The target is glutaredoxin from Staphylococcaceae: MKLIVLKKSNCMPCSMVERFLQGKLDGINHEILSVEESEGMEVAGMYGVMQVPVLIALDDNGVIIEKVGGYNPEAIDGILSKFGVDNG

The starting binder is a nanobody, numbered sequentially along its chain: EVQLLESGGGEVQPGGSLRLSCAASGSSLSYYDMSWYRQAPGKQREWVSTIFPNGSIVYAESVKGRFTISRDNAKNTLYLQMSSLRAEDTAVYYCARLDKSDDDMTGYYLYWGQGTLVTVKP

Here is the predicted structure of the unmutated complex.
């Protein structure tokens, strides 16, 4: 499984998401990408992204399990729980 | 509310040229990141090009040197000039606009047009 975090500069909810994620991604296969750069733009098209910031959980085949848009701590914790890693 | 309507698609021979348009309603395009994407049958949607509010432009490597993105702020229209077209450029082309949300917690919405079909045939 892989988590993609898609963000933008000068974006207060994006900064809040990144701060909320500090220390929570240990042991999680993840990438943090910006929609202002080619990799982030490609991901936005590839997964039909409609909102930034967004967290996208992918299975091993690159299929979307779940997406969480905006700054939403409860939903973000929910998507993180799908990775099944708890190192405290 | 923004509405994006692509047009200018059609059938063209290899090596040919085509100009796509994306008419936008609402606020000026110059305030937003404006992009072109494309989706070939059975493939994922692929990024093509973006023009930023300050006028800077980026292209995907597969189209660099062949495609030119531009905008006409008076007509509120985004353009994609395509030249040296190849069979692999066959796709539905979408324009996209990245809008800041009114809601402080949401961030930005990415709005997509309905698409216009480009077919490159021998």

All structures and outcomes here are computed rather than measured, with each effect judged by comparing predicted interfaces.

Trial 1. In the binder's CDR3, Y109 only grazes target M50 and Q51. What does Y109→D do?

Prediction: Predicted binding is essentially unchanged, and the starting sequence remains the working design. D109 grazes the same residues, while binder T106 loses its backbone hydrogen bond to Q51. The ring at 109 appears to contribute little.

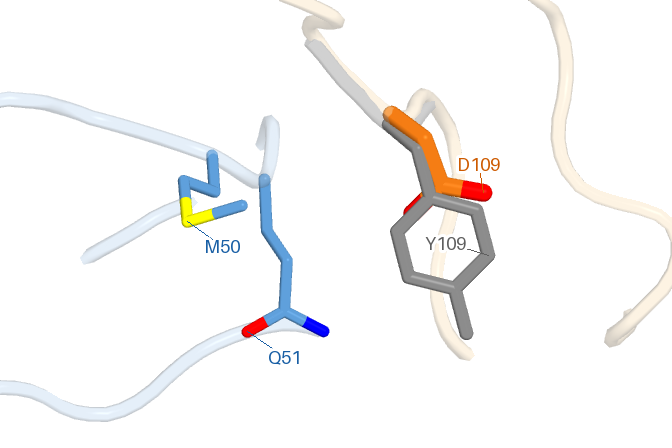
Y109→D beside target M50 and Q51, with the old side chain gray, the new one orange and target residues blue. Each close-up shows one of several predicted models, with close polar atoms joined by dashes; the text counts only contacts that most of the models share.

Trial 2. CDR3 residue T106 rests against target Q51 and hydrogen-bonds to it through the backbone. How does T106→V fare?

Prediction: Predicted binding is improved, and V106 enters the working design. Both contacts persist. Valine keeps threonine's branched shape but has a methyl in place of the hydroxyl, which may sit better against the nonpolar stem of Q51.

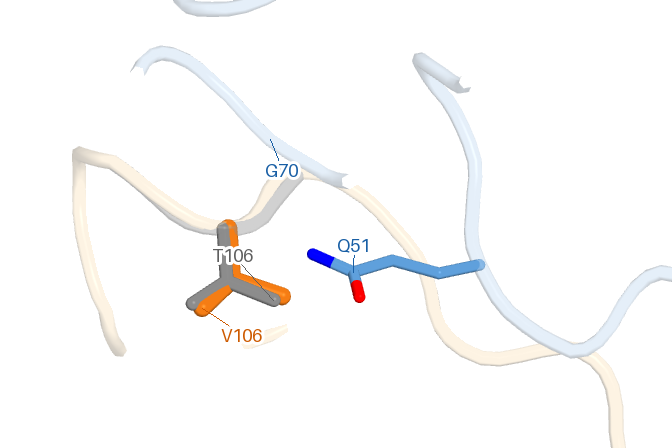
T106→V with target Q51 and G70.

Trial 3. Binder V106 now makes those two contacts with target Q51. What follows from V106→M?

Prediction: The change greatly reduces predicted binding. M106 keeps the hydrogen bond but loses the packing, although binder D104 and Y109 gain contacts with target M12 and Q51, respectively. A long, flexible chain probably fits here less snugly than valine.

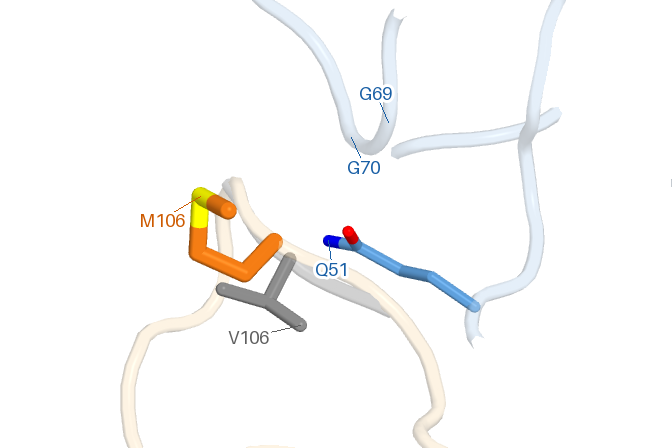
V106→M with target Q51, G69 and G70.

Trial 4. CDR3 residue Y108 lies against target K8 and C11, hydrogen-bonds to the backbone of N10 and pairs backbone to backbone with V52. What is the effect of Y108→M?

Prediction: Predicted binding is sharply reduced, and the binder can no longer be placed reliably. Methionine has neither the ring nor the hydroxyl, which together may anchor the loop.

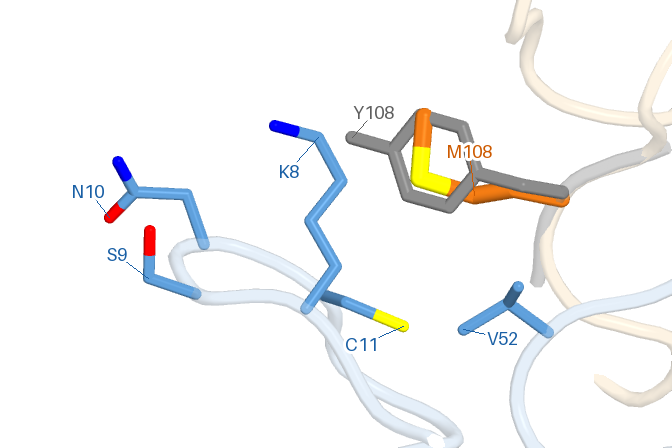
Y108→M with target K8, S9, N10, C11 and V52.

Trial 5. CDR3 residue G107 brushes target C11, P13, V52 and P53. What happens with G107→M?

Prediction: A large reduction in predicted binding follows, with no dependable model of the complex. Glycine's light contacts may reflect a gap too narrow for a long side chain, or the loop may need its backbone flexibility.

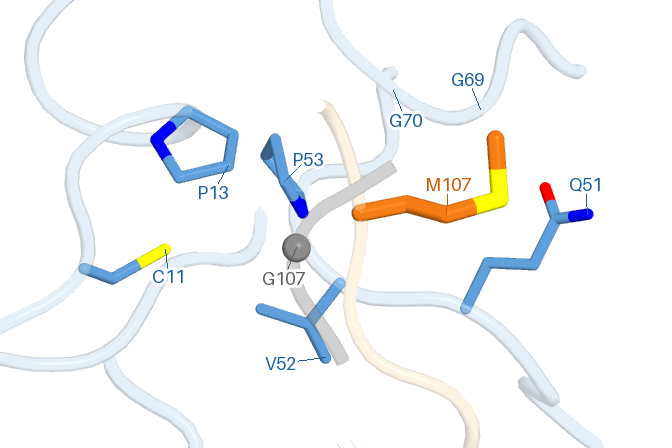
G107→M amid target residues including C11, P13, V52 and P53.

Trial 6. Binder V106 touches target Q51 and forms a backbone hydrogen bond with it. How does V106→L compare?

Prediction: Predicted binding is much reduced. L106 retains only the hydrogen bond, and binder Y109 settles against Q51. Since leucine is also hydrophobic, shape seems to matter: valine and threonine branch at the first side-chain carbon, leucine one carbon farther out.

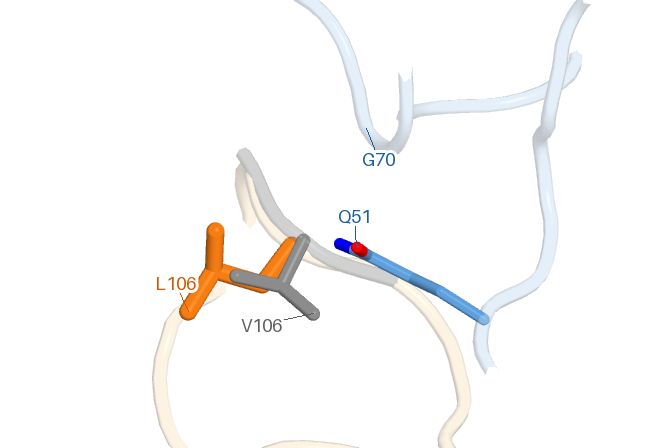
V106→L with target Q51 and G70.

Trial 7. CDR3 residue L110 nestles against target M50, and their backbones share a hydrogen bond. What does L110→Q do?

Prediction: It strongly reduces predicted binding and leaves the binder's placement uncertain. A polar amide is probably a poor substitute for leucine against a greasy methionine.

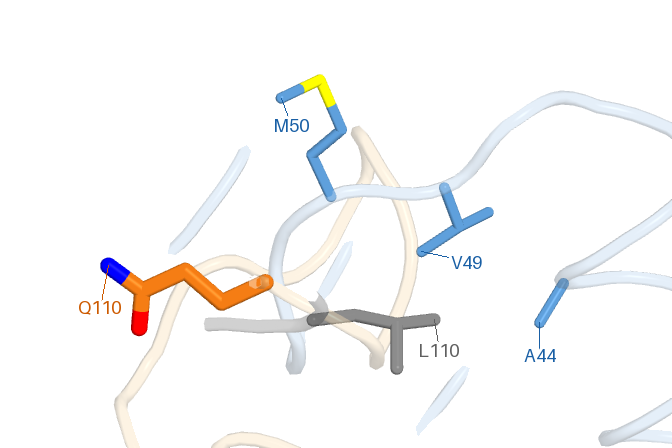
L110→Q laid onto the earlier design's pose, with target A44, V49 and M50.

Trial 8. What if V106→H puts a ring where the binder's valine packs against and hydrogen-bonds to target Q51?

Prediction: Predicted binding is reduced, though less than with methionine or leucine. Again the backbone hydrogen bond survives, and binder Y109 takes over the packing on Q51. This fits a preference for a small, branched residue, but the contacts do not explain the milder loss.

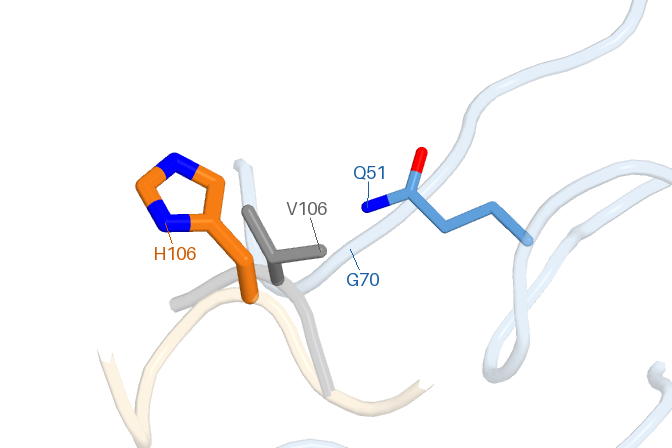
V106→H with target Q51 and G70.

Trial 9. CDR3 residue K100 has no consistent contact with the target. What comes of K100→R?

Prediction: Predicted binding is greatly reduced, despite the conserved charge. R100 skims target N10, and binder D104 and Y109 gain contacts with target M12 and Q51. Framework W112, however, loses its hydrogen bond to the backbone of target V49. The bulkier arginine may shift the loop and disturb contacts farther away.

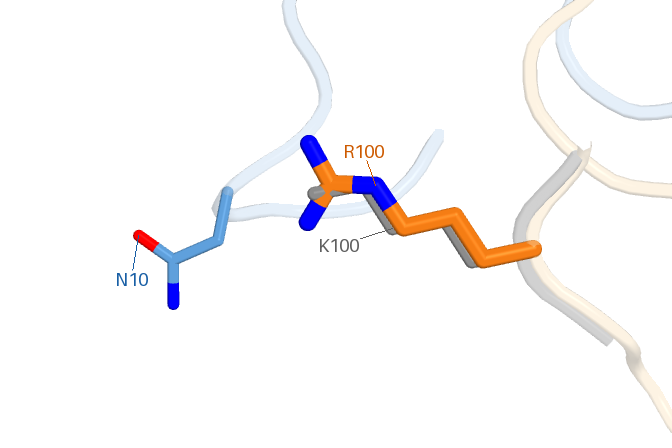
K100→R with target N10.

Trial 10. The binder's own P53, in CDR2, makes no lasting target contact. How does P53→S fare?

Prediction: Serine improves predicted binding and joins V106 in the working design. S53 makes no lasting contact either, so the contacts offer no explanation. Releasing proline's backbone constraint might let CDR2 settle more favorably.

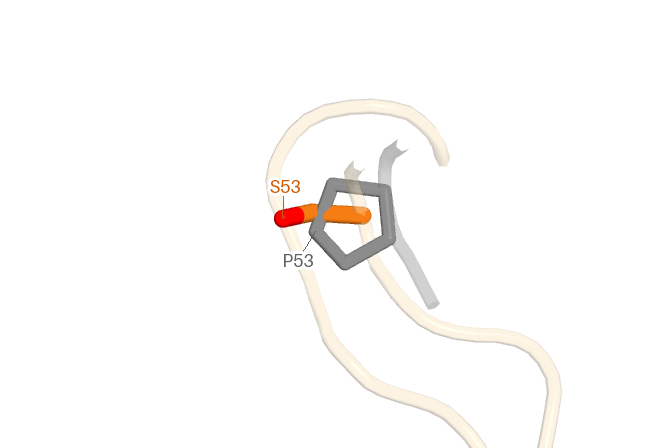
P53→S in the binder, with no target residue near enough to draw.

Trial 11. In this working design, V106 still leans on target Q51. What is the effect of V106→P?

Prediction: Predicted binding is severely reduced, and no trustworthy arrangement of the complex emerges. Proline is compact, but it restricts the backbone and removes its amide hydrogen, which probably distorts this stretch of CDR3.

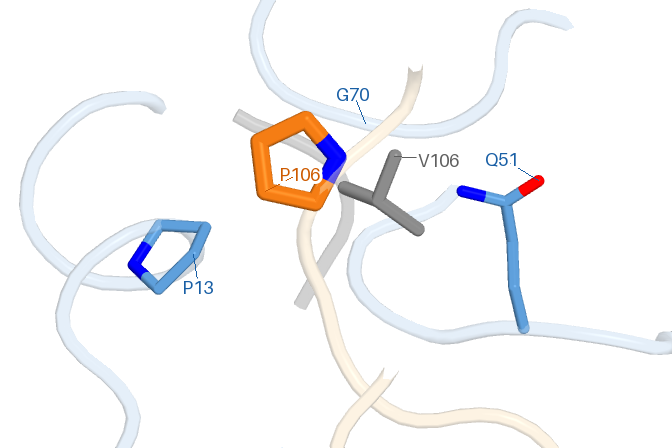
V106→P with target P13, Q51 and G70.

Trial 12. CDR2 residue V58 sits against target M41, while binder Y109 lightly touches target M50 and Q51. What do V58→E and Y109→F do together?

Prediction: The pair greatly reduces predicted binding. F109 packs against Q51, but E58 loses contact with M41. A charge beside that hydrophobic side chain is a plausible cause, though this trial cannot separate the two changes.

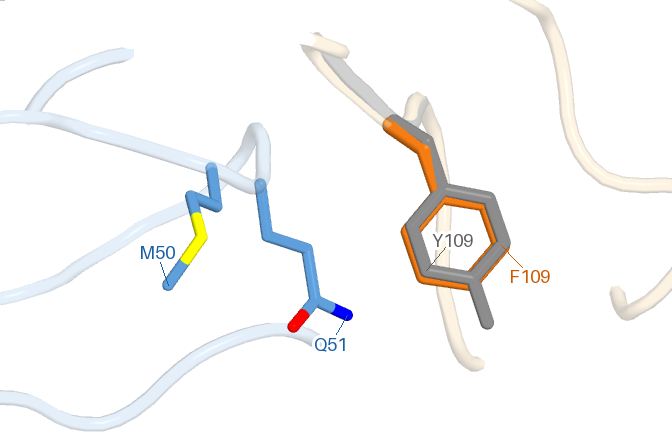
Y109→F with target M50 and Q51.

Trial 13. Binder Y108 contacts target K8 and C11 and hydrogen-bonds with the backbones of N10 and V52. What happens with Y108→I?

Prediction: Predicted binding is heavily reduced, and the modelled position is too uncertain to assign contacts. Hydrophobicity alone seems insufficient, as isoleucine lacks tyrosine's reach, flat face and polar tip.

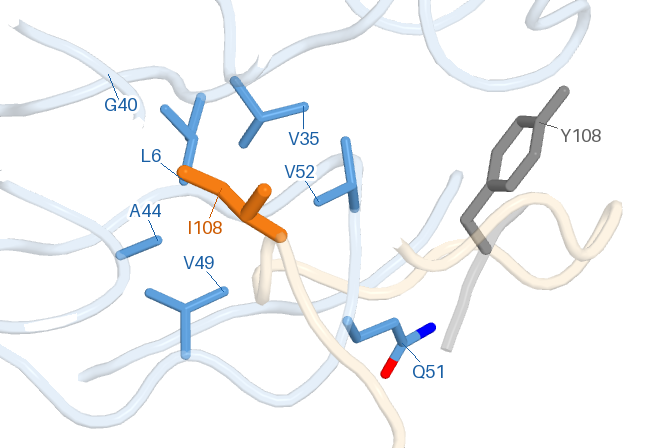
Y108→I laid onto the earlier design's pose, with target residues including V35, A44, V49 and V52.

Trial 14. Y108→F removes only the hydroxyl from the binder residue that meets target K8, N10, C11 and V52. How does it compare?

Prediction: Even with the ring retained, predicted binding is greatly reduced and no reliable pose is found. This points to the hydroxyl, probably through its hydrogen bond to the backbone of N10.

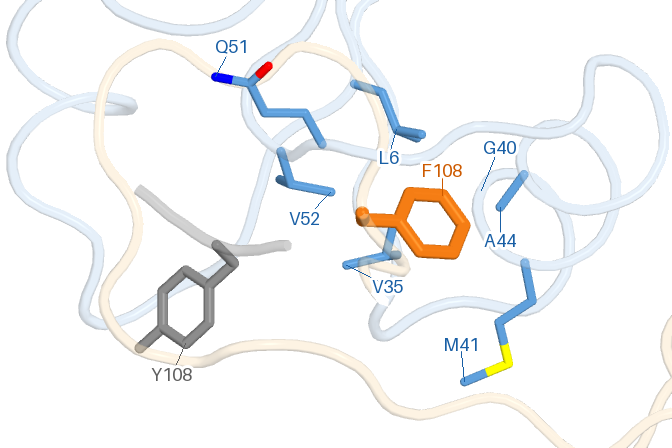
Y108→F laid onto the earlier design's pose, with target residues including V35, M41, A44 and V52.

Trial 15. CDR1 residue D33 forms a salt bridge with target K8, and binder Y109 grazes target M50 and Q51. What results from D33→T with Y109→D?

Prediction: Predicted binding is improved, and both changes enter the working design. T33 has no steady target contact, and D109 still only grazes its neighbors, so the contacts do not explain the gain. Y109→D alone was neutral, but in an earlier design, so neither change can be firmly credited. The salt bridge appears dispensable here.

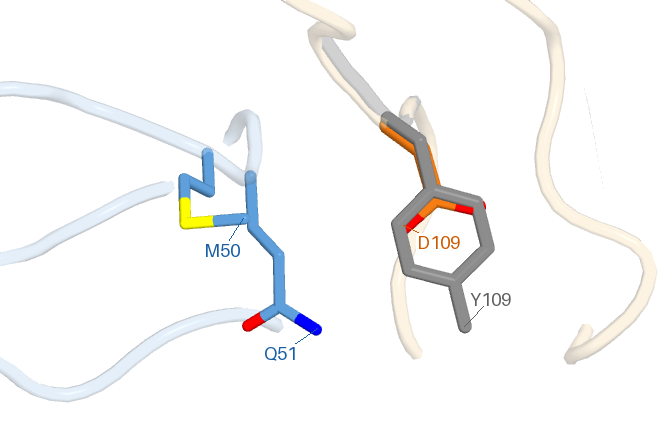
Y109→D with target M50 and Q51.

Trial 16. Binder V58 rests on target M41. What does V58→F do?

Prediction: Predicted binding is sharply reduced, and F58 fails to hold the contact with M41. Glutamate lost it too, which suggests that this position needs a side chain both small and nonpolar.

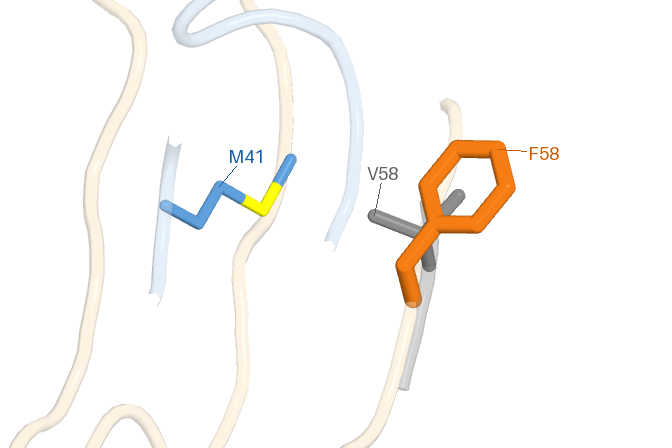
V58→F with target M41.

Trial 17. CDR2 residue N54 has no regular target contact, whereas CDR3 residue M105 lies against target M16 and shares a backbone hydrogen bond with Y71. What follows from N54→S with M105→D?

Prediction: Together they strongly reduce predicted binding. D105 keeps neither contact. Binder W47 also loses a backbone hydrogen bond to target E42, and binder W112 its packing on target A44. Putting a charge in place of a methionine-to-methionine contact is the likelier cause, but N54→S may contribute.

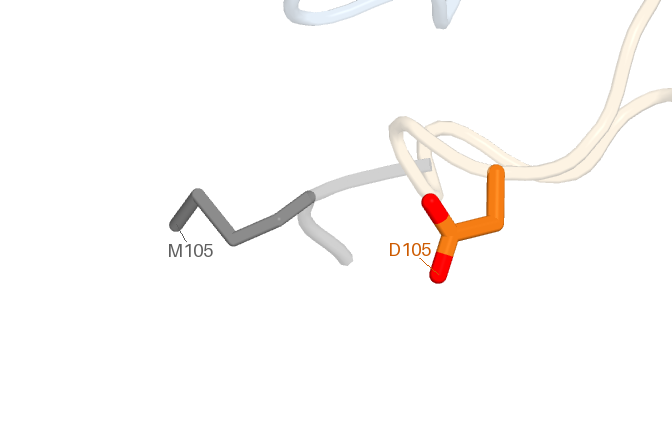
M105→D with the old binder laid onto the new pose and no target residue near enough to draw.

Trial 18. Binder L110 packs against target V49 and M50 and pairs with the backbone of M50. How does L110→F fare?

Prediction: Predicted binding is reduced. F110 keeps those contacts and also reaches target V35, A44 and V52, while binder W112 gains target M50. Yet binder W47 loses its hydrogen bond to target E42. The larger ring may nudge the binder out of its best alignment, outweighing the extra packing.

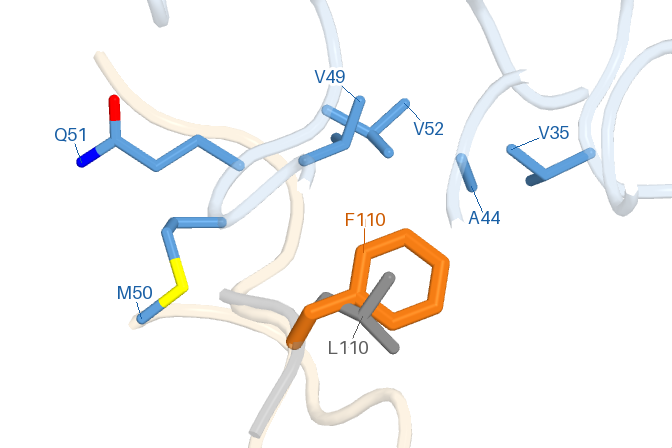
L110→F with target V35, A44, V49, M50, Q51 and V52.

Trial 19. Binder Y108 lies along target K8 and C11, with hydrogen bonds to N10 and V52. What happens when Y108→D puts an acid near that lysine?

Prediction: Predicted binding is greatly reduced, with no convincing placement of the binder. Any attraction to K8 apparently cannot replace tyrosine's ring and hydroxyl.

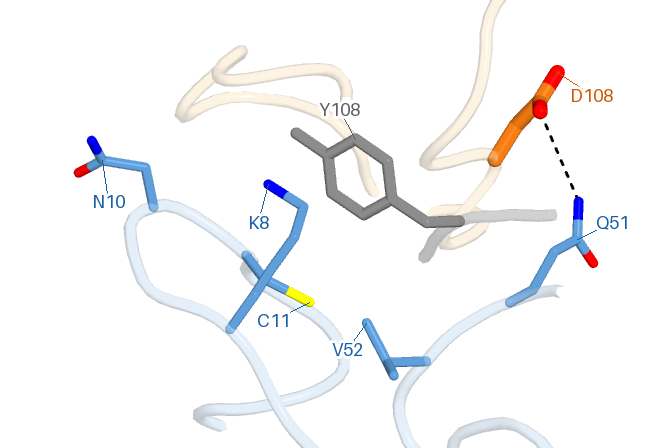
Y108→D with target K8, N10, C11, Q51 and V52.

The best design in the series carries D33→T, P53→S, T106→V and Y109→D. Its predicted binding is greatly improved over the start, and its interface is modelled with confidence.

Its sequence is: EVQLLESGGGEVQPGGSLRLSCAASGSSLSYYTMSWYRQAPGKQREWVSTIFSNGSIVYAESVKGRFTISRDNAKNTLYLQMSSLRAEDTAVYYCARLDKSDDDMVGYDLYWGQGTLVTVKP

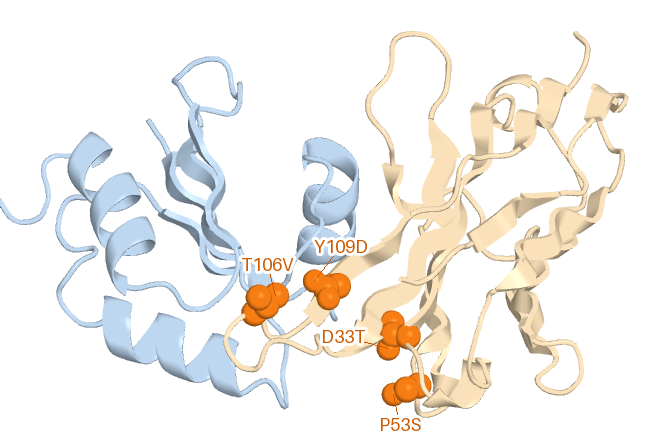
The whole final complex, with the target pale blue, the binder pale orange and side chains that differ from the start as orange spheres.

Against this target, the predictions favor a CDR3 whose residues 105, 108 and 110 pair with the backbones of target Y71, V52 and M50. They favor tyrosine at 108, reaching target K8, N10 and C11, with glycine at 107 and a compact valine at 106 against target Q51. Leucine suits 110 beside target V49 and M50, and methionine probably suits 105 beside target M16. Position 109 accepts aspartate, and the best design has serine at 53 and no salt bridge from 33.

A second patch surrounds target M41, which is met by binder Y37, W47, T50, F52 and a small, nonpolar V58. Nearby, framework Q44, R45 and W112 cover target A44 to M46. Of these binder positions only 58 is varied, so the roles of the others rest on modelled contacts alone.

The predictions disfavor replacing binder Y108, adding bulk at 58, 106 or 107, and placing proline at 106, arginine at 100, or glutamine or phenylalanine at 110. Acidic residues at 58 and 105 are also suspect, although each appears only in a paired change. Overall, they favor side chains that fit closely over larger ones that touch more of the target.